# Side-chain replacements in a nanobody against a Rhizobium DUF768 domain-containing protein

The starting design was a nanobody (VHH) modelled with all three CDR loops against a largely helical face of its target, a DUF768 domain-containing protein from Rhizobium. Every structure and outcome described here was computed, not measured.

Target sequence: MSLNLLNLPELSERHIEMLAKVIADWCGANAIDADGDCAQAAYAAAVDLLSANIDLSACQLRQALDLRMAENKREEPSS

Starting nanobody, numbered sequentially along the chain: QVQLVETGGGLVQPGGSLRLSCTASGFIFIIYNMNWVRQAPGKGLEWLSRIKPSGGKTKYADSVKGRFTISRDNAKNTLYLQMNSLQPDDTAVYFCARDASPLSSDDYEFASWGQGTQVTVSS

Predicted structure:
Amino acid sequence: MSLNLLNLPELSERHIEMLAKVIADWCGANAIDADGDCAQAAYAAAVDLLSANIDLSACQLRQALDLRMAENKREEPSS
Amino acid sequence: QVQLVETGGGLVQPGGSLRLSCTASGFIFIIYNMNWVRQAPGKGLEWLSRIKPSGGKTKYADSVKGRFTISRDNAKNTLYLQMNSLQPDDTAVYFCARDASPLSSDDYEFASWGQGTQVTVSS
Repeated sequence: MSLNLLNLPELSERHIEMLAKVIADWCGANAIDADGDCAQAAYAAAVDLLSANIDLSACQLRQALDLRMAENKREEPSS
Repeated sequence: QVQLVETGGGLVQPGGSLRLSCTASGFIFIIYNMNWVRQAPGKGLEWLSRIKPSGGKTKYADSVKGRFTISRDNAKNTLYLQMNSLQPDDTAVYFCARDASPLSSDDYEFASWGQGTQVTVSS
């Protein structure tokens, strides 16, 4: 299997629900279509952040996601 | 583009079992509750079961409770329905359905369905 972005058997039910809520809330707060490419990028970023530190709280994960997505926006050059 | 594709239907004798699968693509699977619904010939849609993103909380219609089990594999973007003790009145087209909104809502408002898979229970 190609490397999955997340090893789900190692995450608790609570962590999966936390990830889902953080992403849904981020999309709503930023007026992002949950079915669009920006939401997919936010999801990938949140998975990376949680994988790097499984002990993050929902608040900490959300704050890290906000920072990561703001950083990505500033680094988006004109083509 | 949101896609849901149901498989696993077929012809089975009364008392038999089937396992349905629904493969999802084009959306973030883990932010939506997922559902199974069915439509018997000449009847309206009947909601059967719902599962939270983590797979930890499930709900069932009284008509199938104890016989059907919903589950999901978030790594494979796949929803399942294990159907046991099937009877002729379980004959229907079975659909997987995604809730209209992320992590929503007590209302059974579905924005996306697959094409369905036929289950026929006949002796």

In CDR1, Ile28, Ile30 and Ile31 covered a mostly nonpolar target surface that included Ala20, Ile23, Ala39 and Tyr43. Binder Tyr32 and Arg98 converged on target Asp35. Ser54 in CDR2 met target Glu13 and Glu17, while Leu103 in CDR3 lay along target Ala20, Lys21 and Ala24. This design was the first running best.

1. Ile28Phe with Arg98Leu ranked far worse. Ile28 had rested against target Ala39, Gln40 and Tyr43, and Arg98 had formed a salt bridge with target Asp35, which leucine cannot do. The mutant could not be placed reliably, and the two effects were not separable.

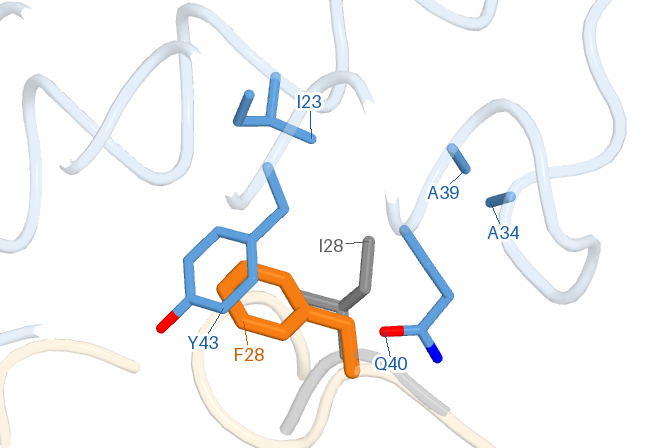
Ile28Phe overlaid on the earlier pose, with the old side chain gray, the new one orange, and target Ile23, Ala34, Ala39, Gln40 and Tyr43 blue. Each close-up shows one of several predicted models, with close polar atoms joined by dashes; the description keeps to bonds found in a majority of the models.

2. Phe29Val with Leu103Thr lowered predicted affinity and left the pose uncertain. Phe29 had made no consistent target contact but may have supported CDR1. Threonine introduced a hydroxyl where leucine had covered target Ala20, Lys21 and Ala24, possibly a poor match for the alanines.

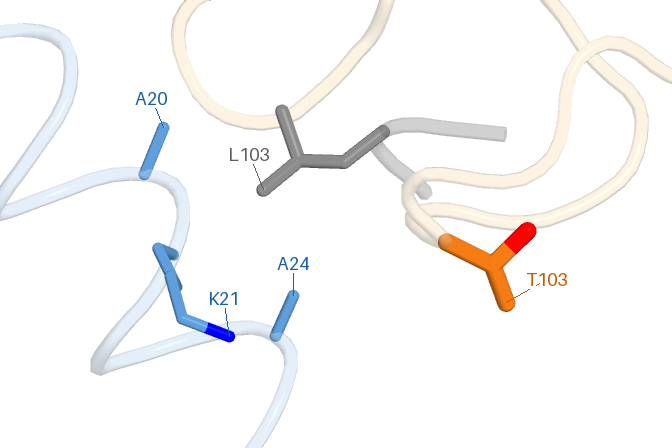
Leu103Thr beside target Ala20, Lys21 and Ala24.

3. Ile31Leu with Leu103Val ranked better and became the running best. Leu31 kept the contacts with target Ala20 and Ile23, while the shorter Val103 retained only Ala20. Binder Pro102 now reached target Ala24, and the Ser54 backbone gained a hydrogen bond to target Glu17. The reshaped nonpolar pair may have let neighbouring residues settle closer, though neither replacement was tested alone.

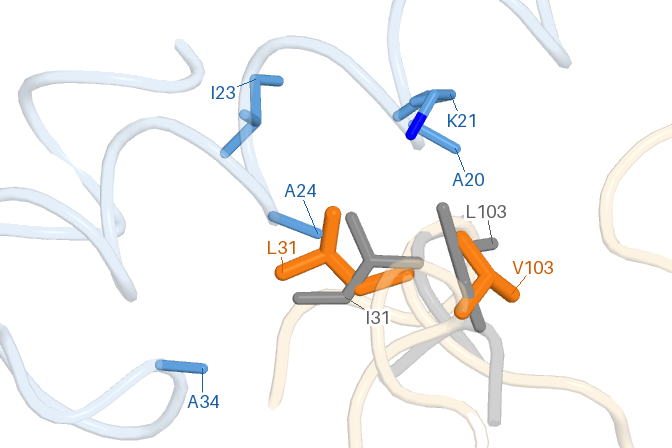
Ile31Leu and Leu103Val with target Ala20, Lys21, Ile23 and Ala24.

4. Ser105Val left predicted affinity essentially unchanged and was not retained. Neither side chain at this CDR3 position engaged the target consistently.

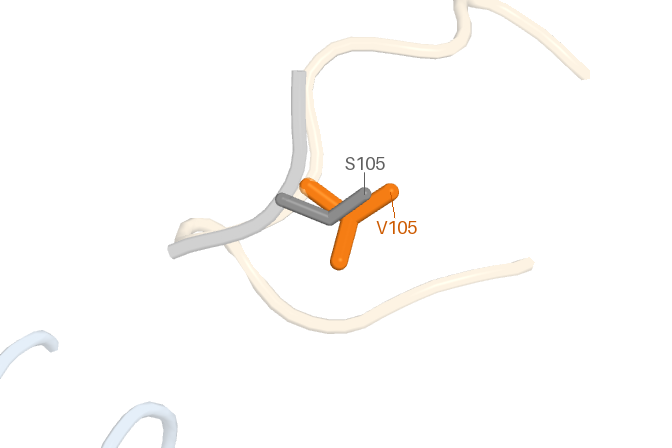
Ser105Val, with no target residue near enough to draw.

5. Phe27Tyr with Tyr32Arg was predicted to destabilize the complex strongly. Both rings at position 27 only grazed target Asp35 and Gln40. Arg32 exchanged tyrosine's hydrogen bond to Asp35 for a salt bridge, but binder Pro53 lost target Ala20 and the Ser54 backbone lost its bond to target Glu17. The new charge pair may have come at the expense of CDR2's fit.

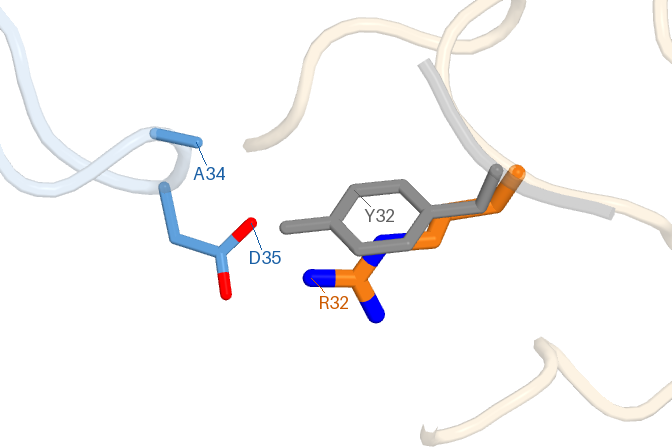
Tyr32Arg near target Ala34 and Asp35.

6. Ile28Leu with Ser104Gly gave much lower predicted affinity. Leu28 met the same target residues as isoleucine, and position 104 merely traded a glancing contact with target Asp25 for one with Lys21. These contacts did not explain the loss, although altered branching or a more flexible CDR3 could have contributed.

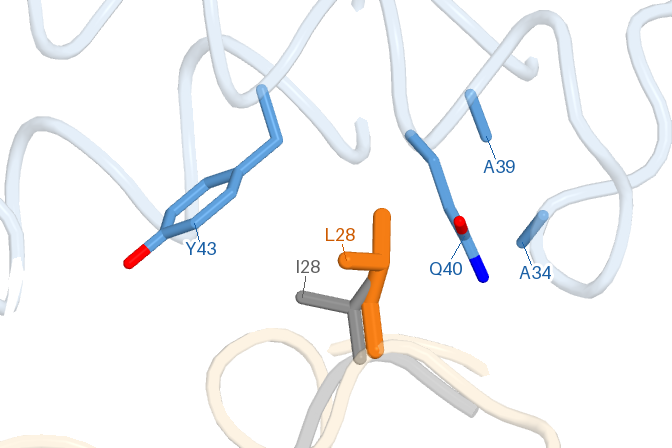
Ile28Leu against target Ala39, Gln40 and Tyr43.

7. Ile28Ser with Ile30Arg ranked far worse, and no dependable pose emerged. Both isoleucines had leaned on target Tyr43. A small polar residue and a charged one were probably poor substitutes around that aromatic ring.

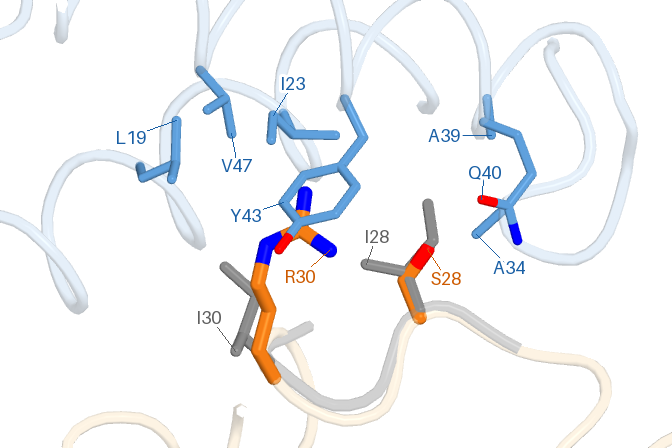
Ile28Ser and Ile30Arg overlaid on the earlier pose, near target Leu19, Ala39, Gln40 and Tyr43.

8. Tyr32Met with Lys52Arg sharply lowered predicted affinity. Tyr32 had hydrogen-bonded to target Asp35, and Lys52 had lain against target Glu17. Methionine lacks tyrosine's hydroxyl, a plausible cost, but the mutant's placement was too uncertain to assign new contacts.

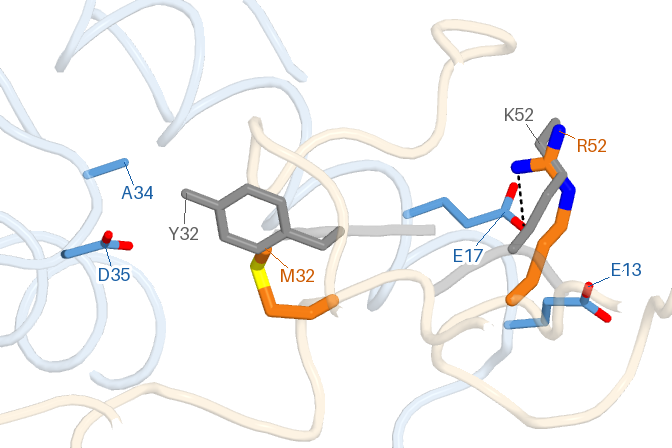
Lys52Arg and Tyr32Met with target Glu13, Glu17, Ala34 and Asp35.

9. Pro53Tyr with Arg98Asp ranked worse. Tyr53 preserved proline's contacts with target Glu17 and Ala20, whereas Asp98 gave up the salt bridge to target Asp35, whose charge it now shared. Binder Ser54 also lost contacts with target Glu13, Ile16 and Glu17. Gains elsewhere, including a salt bridge from binder Lys52 to Glu17, apparently did not compensate.

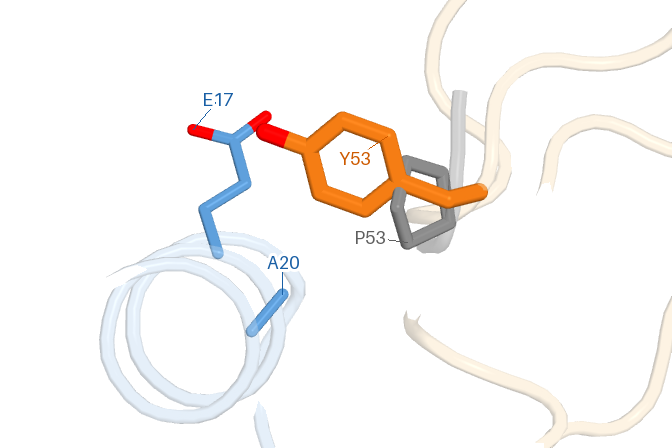
Pro53Tyr beside target Glu17 and Ala20.

10. Ile30Leu was predicted to destabilize the complex. Isoleucine had contacted target Tyr43, and leucine additionally reached Ile16 and Leu19, so lost contacts were not the explanation. Isoleucine's branching near the backbone may have suited the loop better.

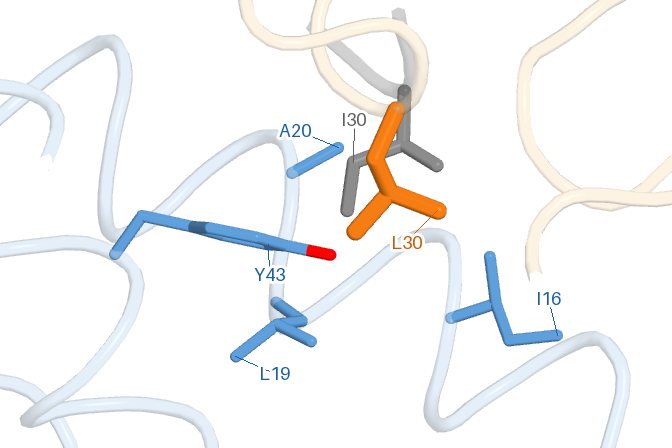
Ile30Leu among target Ile16, Leu19, Ala20 and Tyr43.

11. Lys52Arg with Ser105Val raised predicted affinity, and both replacements entered the running best. Arg52 kept lysine's packing against target Glu17 and added a salt bridge, for which its flat guanidinium group is well suited. Val105 still had no regular partner and had been neutral alone, making Arg52 the likely source of the gain. By inference, Tyr32Met had been the liability in mutant 8.

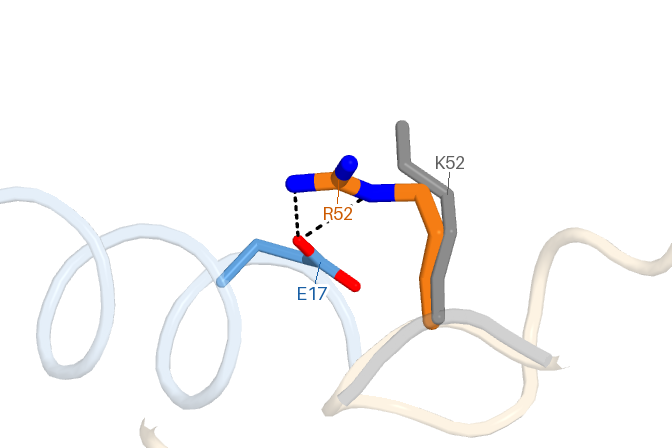
Lys52Arg next to target Glu17.

12. Ile28Lys with Ser54Leu ranked far worse and yielded no trustworthy pose. Lysine brought charge to the position that had covered target Ala39, Gln40 and Tyr43. Leucine added bulk where serine had fitted against target Glu13, Ile16 and Glu17, and removed a hydroxyl bonded to Glu17. Either could have been responsible.

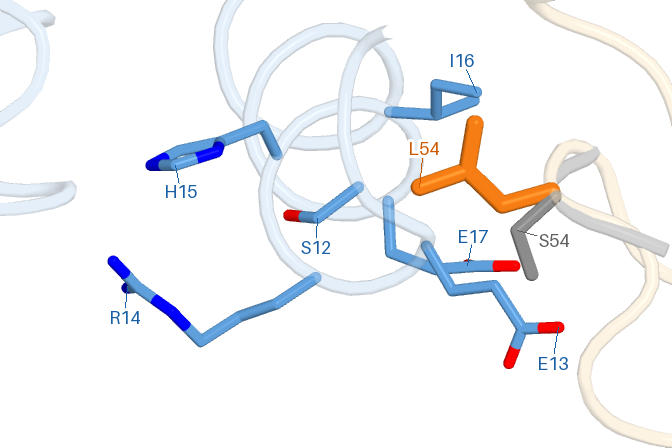
Ser54Leu overlaid on the earlier pose, along target Ser12 to Glu17.

13. Ser54Gly was predicted to stabilize the complex and was carried forward. Glycine surrendered serine's packing and its side-chain hydrogen bond, keeping only the backbone bond to target Glu17. The contacts alone did not account for the gain. Glycine's small size and conformational freedom may have eased the fit of CDR2 against the helix.

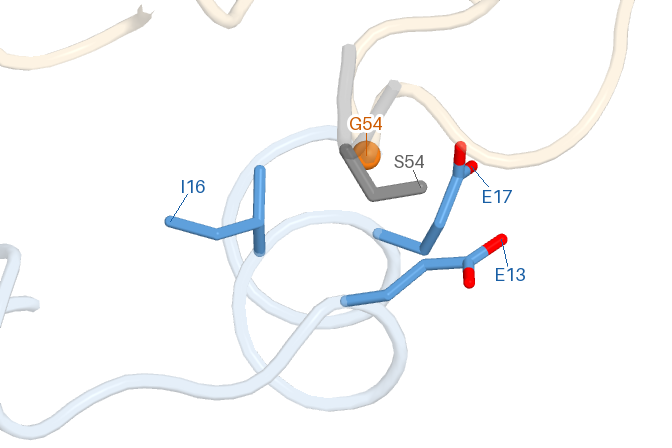
Ser54Gly with target Glu13, Ile16 and Glu17.

14. Pro102Phe made predicted affinity much lower. Both residues lay against target Ala24 and Ala34, so the partners were unchanged. Phenylalanine may have been too bulky there, or CDR3 may have depended on proline's rigidity.

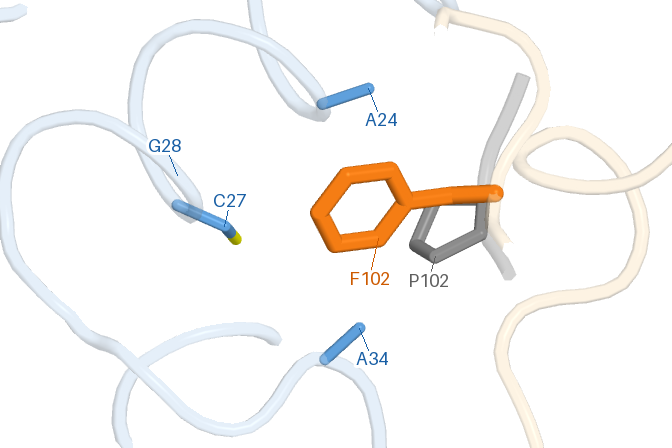
Pro102Phe near target Ala24, Cys27, Gly28 and Ala34.

15. Arg98Pro ranked far worse. The salt bridge to target Asp35 disappeared, and proline offered no lasting contact in return. This agreed with mutants 1 and 9 in suggesting that the charge pair mattered, although proline could also have distorted the base of CDR3.

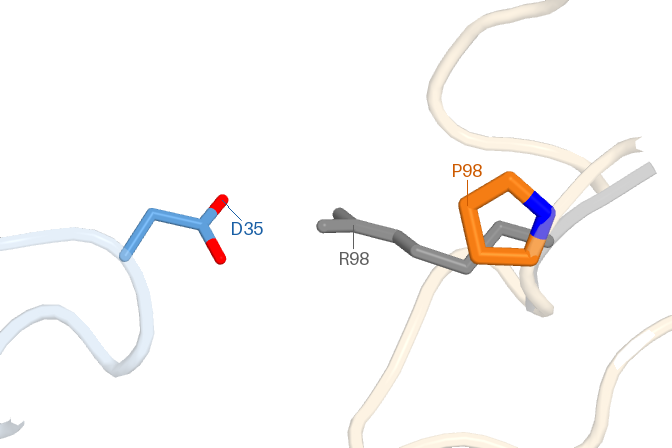
Arg98Pro and target Asp35.

16. Ile30Val with Gly54Leu was predicted to destabilize the complex greatly. Ile30 had by now been resting on target Ile16, Leu19 and Tyr43, but valine only brushed Ile16 and Tyr43. Leu54 lay on target Ser12, Glu13 and Ile16, its backbone bond moving from Glu17 to Glu13. The nanobody shifted and, despite some new contacts, its Ile28, Leu31 and Tyr32 lost target Ala39, Ile23 and Asp35, respectively. Shorter reach at position 30, added bulk at 54, or both may have displaced it.

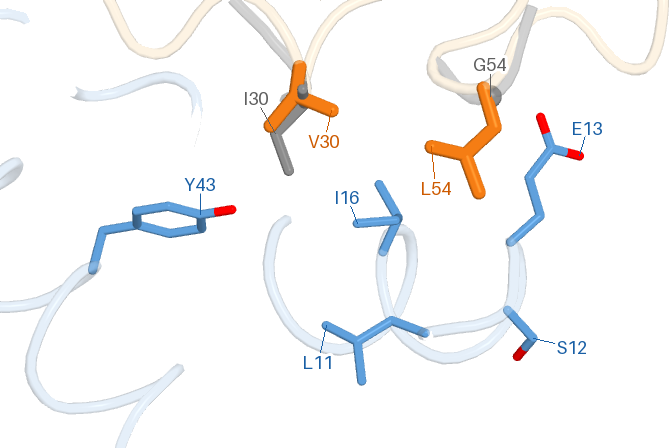
Gly54Leu and Ile30Val near target Ser12, Glu13, Ile16 and Tyr43, with the old binder overlaid on the new pose.

17. Ile28Tyr lowered predicted affinity substantially. Tyrosine retained target Gln40 and Tyr43 but exchanged Ala39 for Leu3. The site appeared to prefer a compact aliphatic group close to Ala39 over a long aromatic one.

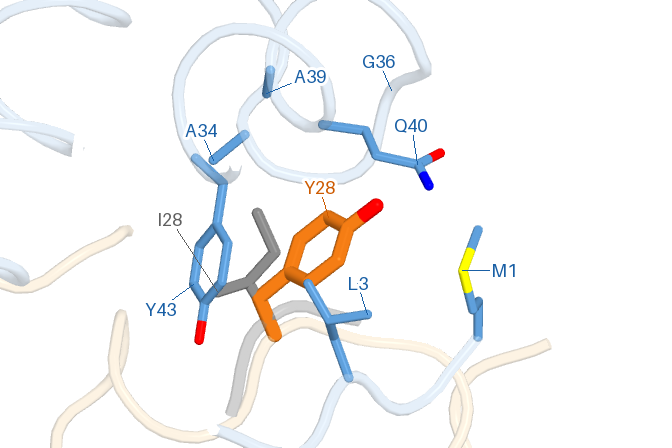
Ile28Tyr among target Leu3, Ala39, Gln40 and Tyr43.

18. Ile28Lys with Leu31Ile ranked far worse, with the binding geometry unresolved. Isoleucine at position 31 had contacted target Ala20 and Ile23 in the starting design, as leucine later did. A charge beside target Ala39 and Tyr43 was therefore the stronger suspect, though the reversion may also have been costly.

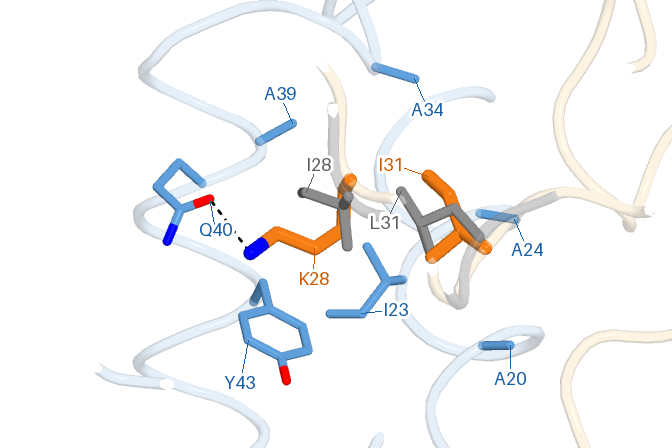
Ile28Lys and Leu31Ile with target Ala20, Ile23, Ala39, Gln40 and Tyr43.

19. Pro53Asn with Ser104Arg resulted in far lower predicted affinity. Where serine had skimmed target Asp25, Arg104 formed a salt bridge and also touched Ala24, but it approached the like charge of target Lys21. Asn53 only loosely met proline's target partners, Glu17 and Ala20. Binder Arg52 lost its packing on Glu17, Gly54 its backbone bond, and Pro102 its contact with Ala24. These losses probably outweighed the new bridge.

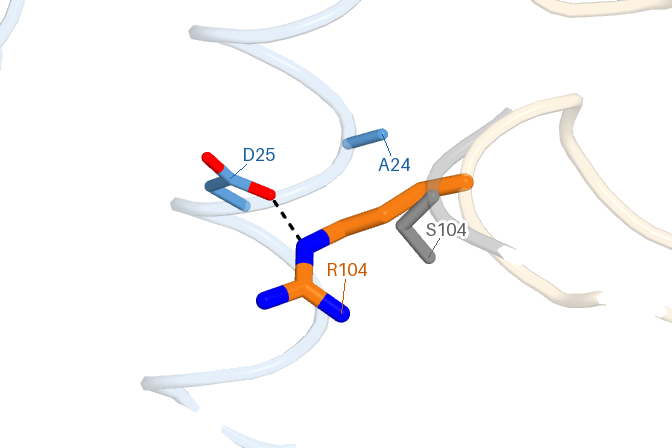
Ser104Arg beside target Ala24 and Asp25.

The best design overall was mutant 13, which carried Ile31Leu, Lys52Arg, Ser54Gly, Leu103Val and Ser105Val. It ranked far better than the starting design, and its interface was predicted with confidence.

Final sequence: QVQLVETGGGLVQPGGSLRLSCTASGFIFILYNMNWVRQAPGKGLEWLSRIRPGGGKTKYADSVKGRFTISRDNAKNTLYLQMNSLQPDDTAVYFCARDASPVSVDDYEFASWGQGTQVTVSS

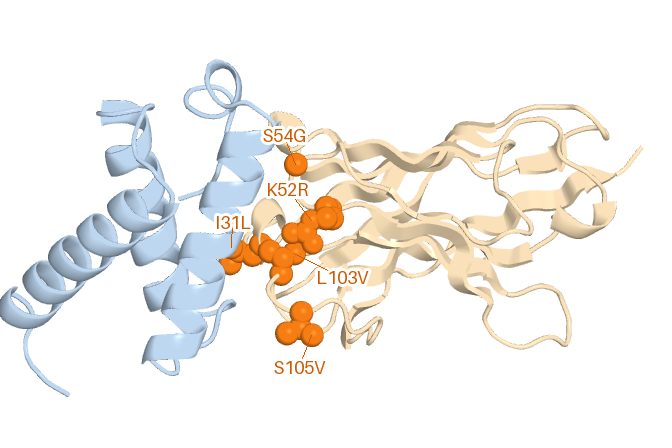
The final complex, with the target pale blue, the binder pale orange and side chains differing from the start as orange spheres.

Against this target, the predictions favored an aliphatic centre flanked by polar anchors. The centre comprised binder Ile28 on target Ala39, Gln40 and Tyr43, Ile30 on Ile16, Leu19 and Tyr43, and Leu31 on Ala20 and Ile23. The compact Pro102 and Val103 of CDR3 covered nearby target alanines. On one flank, target Asp35 was best served by a hydrogen bond from Tyr32 and a salt bridge from Arg98. On the other, target Glu17 was best met by Arg52, Pro53 and the backbone of Gly54, with the binder's Gly56 backbone bonding to target Glu13.

The predictions disfavored aromatic bulk at binder positions 28 and 102, removal of Arg98, and even the conservative change to leucine at 30. Charged or polar residues at 28 and leucine at 54 also fared poorly, though only paired replacements tested them. Position 105 accepted serine or valine. Additional contacts or salt bridges were not favored when the established anchors loosened alongside them.